# Designing a minibinder against a Puniceicoccales NUDIX domain-containing protein

The target is a NUDIX domain-containing protein from Puniceicoccales: MKSVRSAARALIIQDGKLLTIEMQRGNEPVFYILPGGGQVHGETLEATLKRECLEEIGIAPVMGPIAYVREYIGRNHTFKEAHKDFHQIEVVFRCSLPNGETKVGIDMDKNQIGVRWIPLDELEQLDFFPAVLKEYINNGEVAIDREYLGDIN

The starting binder is: MSEAEREWEEEMEELYERLRELYAEEIRRMEEAGREEEAERLVEAIRRFLREMEALPGPGEVDFDKVFE

Here is the predicted structure of the unmutated complex.
């Protein structure tokens, strides 16, 4: 079925560090993603993000403005023949945590092995996805100069 | 688990199956031809792609490793 999926992610930066979900599939190298996930039918994007963050980092973040929106259209990316009909819109919100504290996630996804604050100046040397976010790191900050980024990964 | 989450999981499993169908034979042929470094690079690219797919929104419970095992 050809549909457009939607998702919400949290961009949480405190003291020059980005809050990430630490992931590992089997014995493969560890990688990092933003907290959040796919919208379930009947949810607002805010509800999606709060639900996912409670599962992944144990706390509902304080919602701020949209940091950016991007799409992923499978036919335009590598291995396109495997997922050419995949299409997603992802809305990323700037968020904060009360008191600057994190809690260990207590209902983690299958491949989540932890929650990690990563200094922004160290992110380039790690497997963080989507890799395009690394292009917006300047002087220990994430500086995105337009809200809609188009089809990028 | 909601109906949308089940549909997402099925689609991700289908993605894995298509990936295996499209590339497993190619990898085998590379190895049989002595092109082992090229095969290793393709396997790593596929594994990296699968990790990138986990960063895309979904219910997040598809076990891609089981598809290859």
């Amino acid at each position: 079925m050809k549909s457009v999926r939607s998702a919400a992610r949290a961009l949480i930066i405190q003291d020059g560090k980005l809050l990430t979900i630490e992931m590992q599939r089997g014995n493969e190298p560890v990688f990092y993603i933003l907290p959040g996930g796919g919208q379930v039918h009947g949810e607002t994007l805010e509800a999606t993000l709060k639900r996912e963050c409670l599962e992944e980092i144990g706390i509902a973040p304080v919602m701020g403005p949209i940091a950016y929106v991007r799409e992923y259209i499978g036919r335009n990316h590598t291995f396109k023949e495997a997922h050419k009909d995949f299409h997603q819109i992802e809305v990323v919100f700037r968020c904060s945590l009360p008191n600057g504290e994190t809690k260990v996630g207590i209902d983690m996804d299958k491949n989540q092995i932890g929650v990690r604050w990563i200094p922004l100046d160290e992110l380039e040397q790690l497997d963080f996805f989507p890799a395009v976010l690394k292009e917006y790191i300047n002087n220990g900050e994430v500086a995105i100069d337009r809200e809609y980024l188009g089809d990028i990964n | 688990m909601s109906e949308a989450e089940r549909e997402w999981e099925e689609e991700m499993e289908e993605l894995y199956e298509r990936l295996r169908e499209l590339y497993a034979e190619e990898i085998r042929r590379m190895e049989e031809a002595g092109r082992e470094e090229e095969a290793e690079r393709l396997v790593e690219a596929i594994r990296r792609f699968l990790r990138e797919m986990e960063a895309l929104p979904g219910p997040g419970e598809v076990d891609f490793d089981k598809v290859f095992e």

All structures and binding outcomes here are computer predictions, not measurements.

## 1. Trp8Arg/Arg18Asn

How does Trp8Arg/Arg18Asn rate against the starting binder, our first reference?

Prediction: Neutral, most likely. In the first helix, Trp8 rests against target Arg5 and Phe86, whereas Arg8 brings a like charge near Arg5. Asn18 keeps the contact with target Ala82 and hydrogen-bonds to its backbone, which may compensate, as may a new salt bridge from binder Glu14 to target Lys2. Neither replacement is kept.

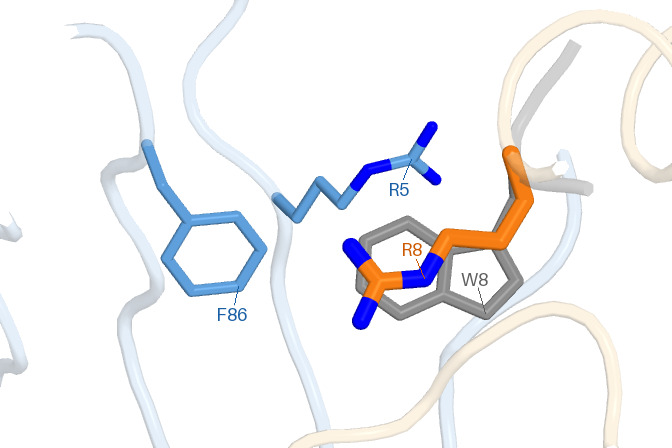
Trp8Arg beside target Arg5 and Phe86, with the old side chain gray, the new one orange and target residues blue. The close-ups each come from a single predicted structure, whose polar contacts are dashed; the text follows the consensus of the predictions, so the two can differ.

## 2. Glu44Arg

Is Glu44Arg expected to increase affinity?

Prediction: No; a decrease is expected. Glu44, in the second helix, has no stable contact with the target, and the mutant cannot be placed with confidence. The contacts do not explain the loss, and the reference stands.

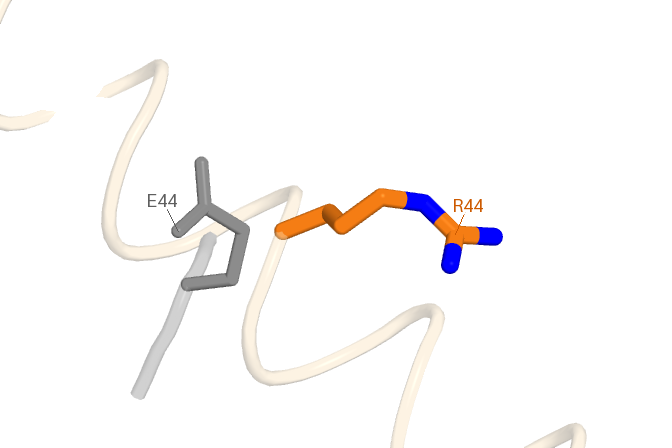
Glu44Arg, with no target residue near enough to draw.

## 3. Phe49Thr

Does Phe49Thr make a better, worse or equivalent binder?

Prediction: Worse. Phe49, in the second helix, lies against target Phe79 and His83, while the mutant has no reliable pose. Small, polar threonine probably cannot fill the space beside these rings. Phe49 stays.

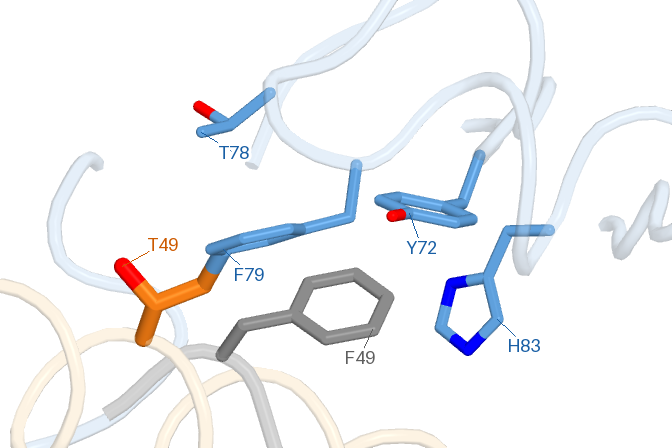
Phe49Thr with target Tyr72, Thr78, Phe79 and His83.

## 4. Ala45Glu/Val67Pro

What does Ala45Glu/Val67Pro do for binding?

Prediction: Little, most likely. Second-helix position 45 touches target Phe79 as either alanine or glutamate, perhaps because the charged tip can reach water. Loop position 67 makes no lasting contact either way. The reference is unchanged.

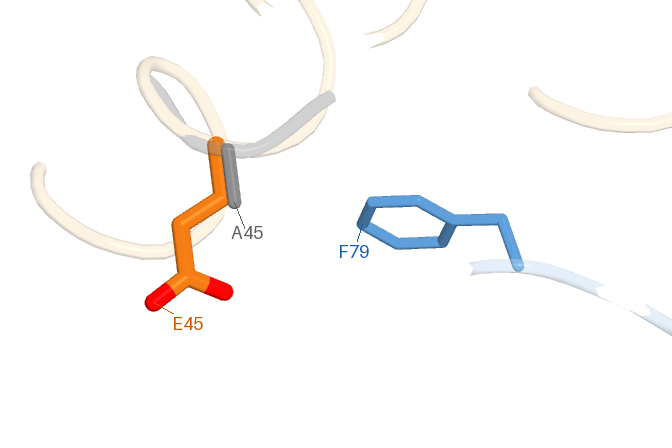
Ala45Glu with target Phe79.

## 5. Leu42Arg

Should Leu42Arg raise affinity?

Prediction: No; it should fall. Leu42, in the second helix, also covers target Phe79, and with arginine the binder's placement becomes uncertain. A charge likely suits this hydrophobic contact poorly, so leucine remains.

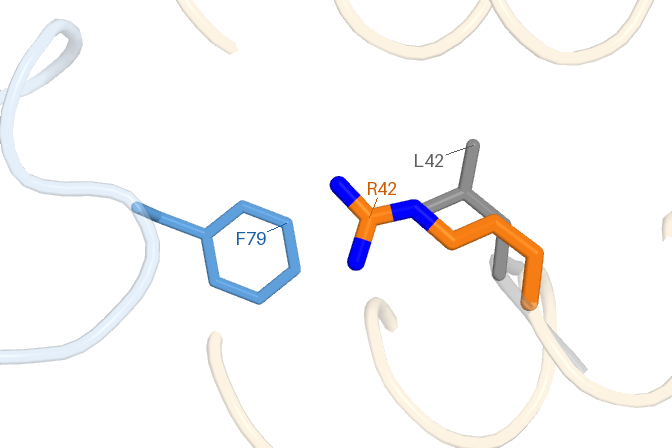
Leu42Arg near target Phe79, with the mutant overlaid on the reference pose.

## 6. Glu25Pro/Glu54Ala

Is the Glu25Pro/Glu54Ala mutant better, worse or equivalent?

Prediction: Better. In the second helix, Glu54 touches target Met23 and Phe31, hydrogen-bonds to Asn111 and pairs with Arg25; Ala54 retains only Phe31. However, binder Glu61 takes over the Arg25 salt bridge, and binder Arg51 gains target Asp127 and Phe129. This rearrangement may explain the gain, although first-helix position 25 could contribute despite having no steady contact. Both replacements enter the reference.

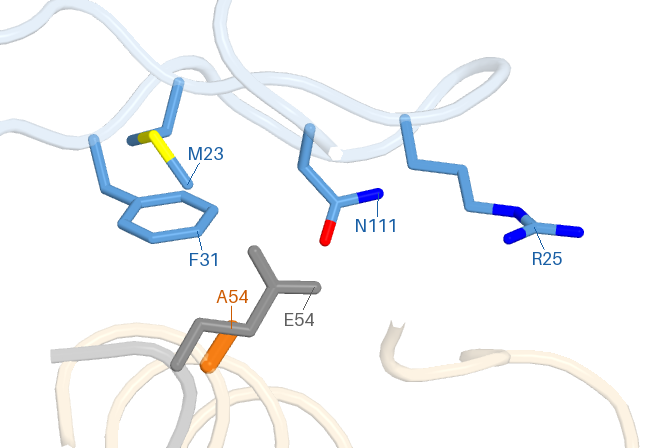
Glu54Ala with target Met23, Arg25, Phe31 and Asn111.

## 7. Pro57Gly/Gly60Glu

How does Pro57Gly/Gly60Glu rate as a change to binding?

Prediction: Beneficial, most likely. Pro57, ending the second helix, sits against target Ala7, Gly37 and Gln88; glycine only grazes target Arg5 and Arg9. Backbone hydrogen bonds appear from binder Leu56 to target Arg5 and Gln88, and from the binder's loop residue Glu60 to target Asp109 and Asn111. Glycine's flexibility may let the chain settle, but neither replacement is tested alone. Both carry forward.

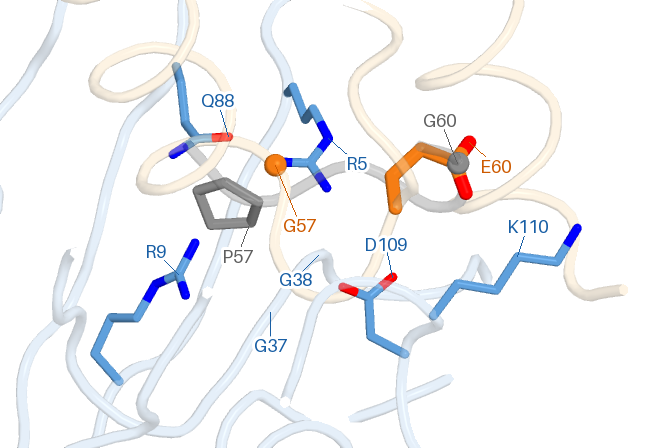
Pro57Gly/Gly60Glu with target Arg5, Arg9, Gly37, Gln88 and Asp109.

## 8. Leu15Glu/Glu60Ala

Is Leu15Glu/Glu60Ala expected to strengthen binding?

Prediction: No; weaker binding is expected. In the first helix, Leu15 meets target Ala82 and His83, but glutamate keeps only His83. Ala60 loses the loop's hydrogen bonds, and binder Leu56 loses its own to target Arg5 and Arg9. A charge at a nonpolar contact, a loosened loop, or both could be responsible. Neither replacement is kept.

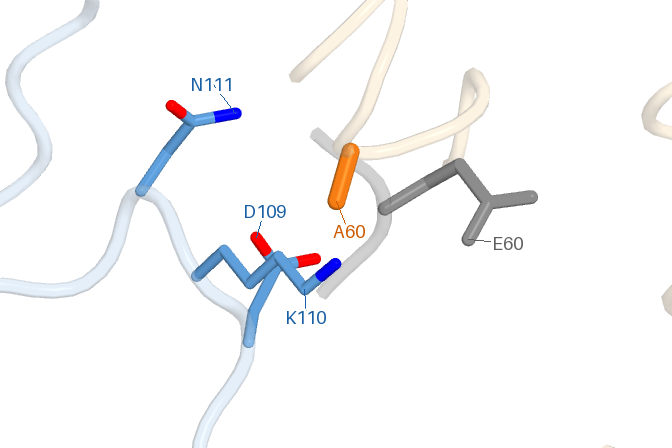
Glu60Ala with target Asp109, Lys110 and Asn111.

## 9. Leu15Ile

Does Leu15Ile give a better, worse or equivalent binder?

Prediction: Better. Isoleucine touches the same target residues, Ala82 and His83, while binder Leu22 loses its contact with Ala82. The contacts offer no clear reason for the gain, though the differently branched side chain may fit more closely. This mutant becomes the reference.

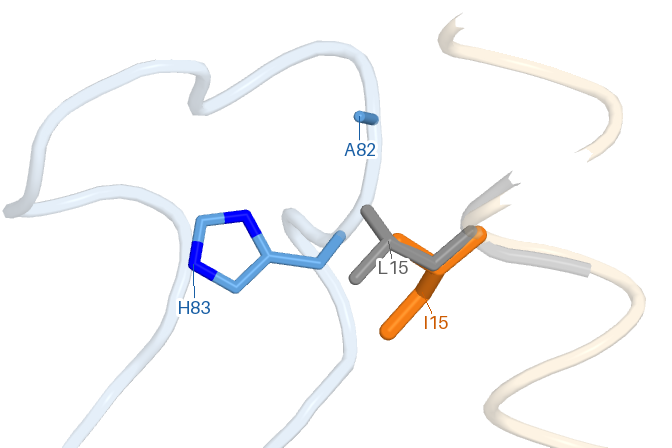
Leu15Ile with target Ala82 and His83.

## 10. Trp8Phe/Ala54Val

How does Trp8Phe/Ala54Val rate?

Prediction: Neutral, most likely. Phe8 preserves tryptophan's contacts with target Arg5 and Phe86, and Val54, like alanine, touches target Phe31. A smaller aromatic ring and a larger nonpolar group appear tolerated together. The reference holds.

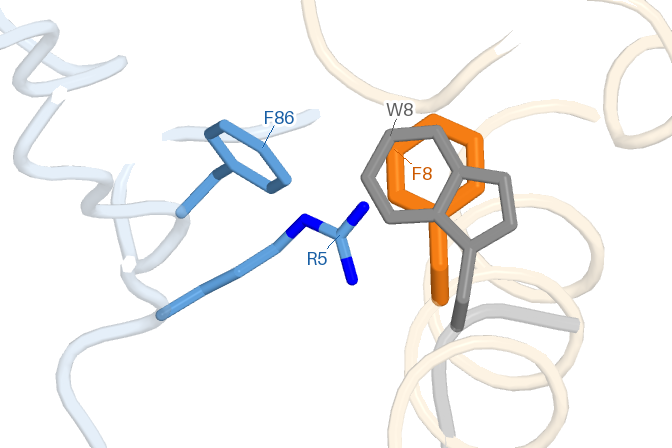
Trp8Phe with target Arg5 and Phe86.

## 11. Pro59Met/Glu60Tyr

Should Pro59Met/Glu60Tyr increase affinity?

Prediction: Yes, an increase is expected. In the reference loop, Pro59 contacts target Met23 and Glu56, and both replaced residues make backbone hydrogen bonds to target Asn111. Afterwards, Met59 merely brushes target Glu52, and Tyr60 skims target Gly38 and Asn111. These sparser contacts leave the improvement unexplained. Both replacements join the reference.

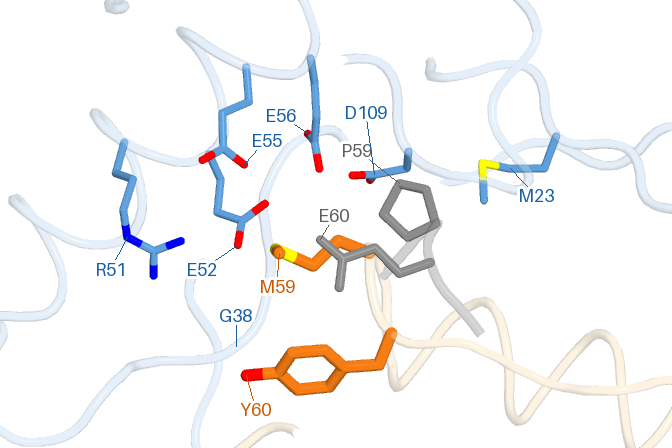
Pro59Met/Glu60Tyr with target Met23, Gly38, Glu52, Glu56 and Asp109.

## 12. Trp8Arg/Glu9Ala

Is Trp8Arg/Glu9Ala better, worse or equivalent?

Prediction: Worse. Arg8 reaches target Gly38 and hydrogen-bonds to the backbone of Ser6, but gives up Phe86 and sits beside positively charged Arg5. Binder Leu56 also stops packing against target Gln88. Position 9, in the first helix, has no steady contact before or after, so arginine is the likelier cause, though this pair cannot establish that. The reference stays.

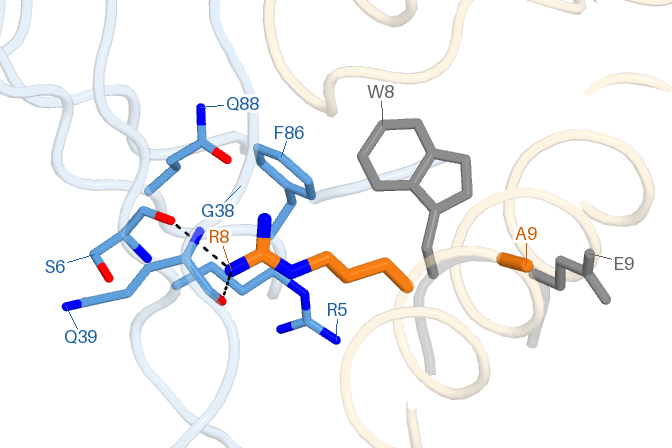
Trp8Arg/Glu9Ala with target Arg5, Ser6, Gly38, Phe86 and Gln88.

## 13. Trp8Arg

How does Trp8Arg rate on its own?

Prediction: Harmful, most likely. Arginine again loses target Phe86 and approaches target Arg5, while binder Arg51 loses its salt bridge to target Glu28. Lost aromatic packing and charge repulsion plausibly explain the cost. In the first mutant, Arg18Asn or the different background may have masked it. Trp8 is retained.

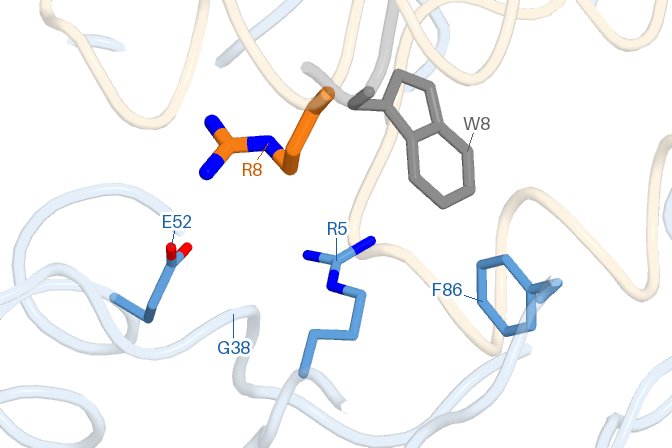
Trp8Arg with target Arg5, Gly38, Glu52 and Phe86.

## 14. Trp8Arg/Glu11Asp

Is Trp8Arg/Glu11Asp expected to raise affinity?

Prediction: No; a decrease is expected. Asp11, in the first helix, preserves glutamate's salt bridge to target Arg5, but now neither replaced position touches target Phe86. Arg8's hydrogen bond to the backbone of target Ser6 apparently cannot make up for that. The mutant is set aside.

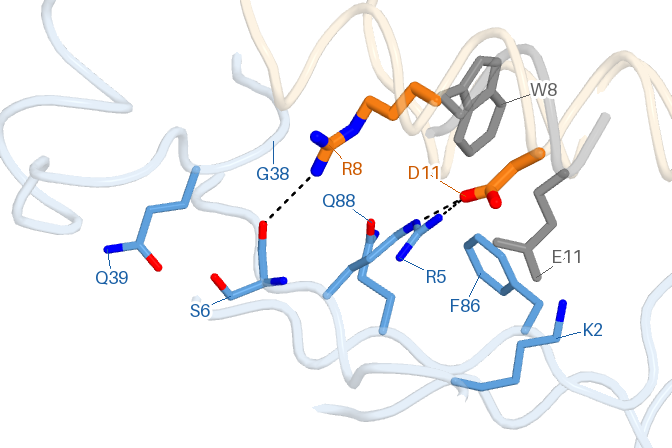
Trp8Arg/Glu11Asp with target Lys2, Arg5, Ser6, Gly38 and Phe86.

## 15. Glu11Asp/Ala45Glu

Does Glu11Asp/Ala45Glu leave the binder better, worse or equivalent?

Prediction: Equivalent. The shorter Asp11 loses target Phe86 but forms salt bridges with both Lys2 and Arg5, possibly an even trade. Glu45 again maintains contact with target Phe79. With Trp8 present, either acid seems acceptable at position 11. The reference is unchanged.

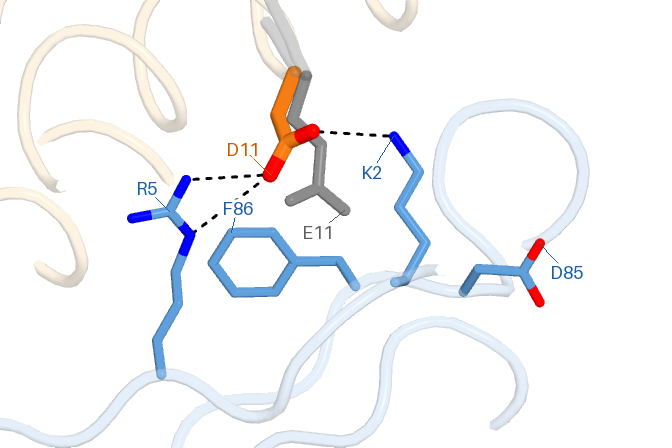
Glu11Asp with target Lys2, Arg5, Asp85 and Phe86.

## 16. Tyr60Glu

How does Tyr60Glu rate as a change to binding?

Prediction: Harmful, most likely. Glutamate swaps tyrosine's faint contacts for one with target Lys110, and binder Leu56 loses its packing against target Gln88. Glutamate belonged to an earlier improvement over glycine, so it need not be unsuitable in itself; beside Met59, tyrosine may simply position the loop better. Tyr60 stays.

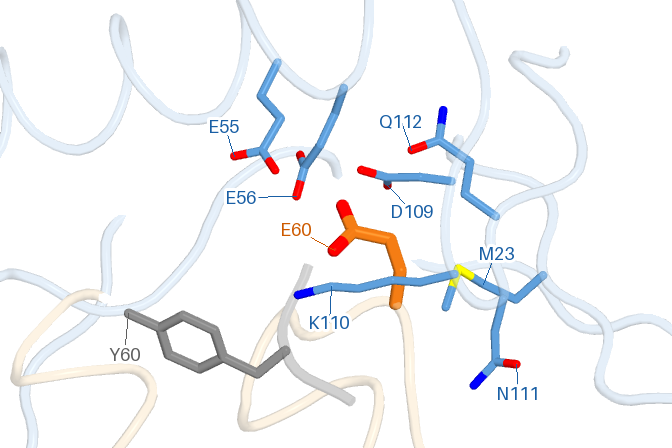
Tyr60Glu near target Asp109, Lys110 and Asn111, with the reference overlaid on the mutant's pose.

## What this target wants from a binder

The best design carries Leu15Ile/Glu25Pro/Glu54Ala/Pro57Gly/Pro59Met/Gly60Tyr. It is predicted to bind far better than the start, through a confidently modelled interface: MSEAEREWEEEMEEIYERLRELYAPEIRRMEEAGREEEAERLVEAIRRFLREMAALGGMYEVDFDKVFE

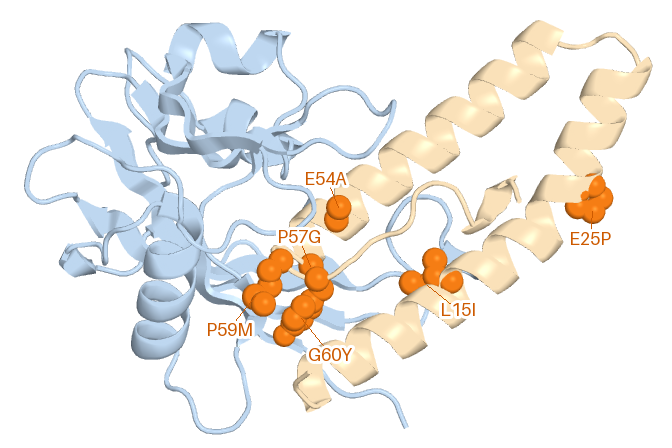
The final complex, with the target pale blue, the binder pale orange and side chains changed from the start as orange spheres.

The predictions favor hydrophobic cover for target Phe79, Ala82 and His83, notably from binder Leu42, Phe49 and Ile15, which outperforms leucine. They also favor an aromatic ring at binder position 8 against target Arg5 and Phe86, with an acid at 11 to pair with Arg5. Position 45 tolerates alanine or glutamate.

Further along the binder, they favor a small nonpolar residue at 54, glycine at 57 and methionine at 59, each tested only in combination, and tyrosine over glutamate at 60. Binder Arg51 bridges target Glu28 and Asp127, and binder Leu56 nestles against target Tyr72, Phe86 and Gln88, though neither is tested by replacement.

The predictions argue against arginine at binder positions 42 and 44, arginine at 8 in the improved design, threonine at 49 and, less certainly, glutamate at 15.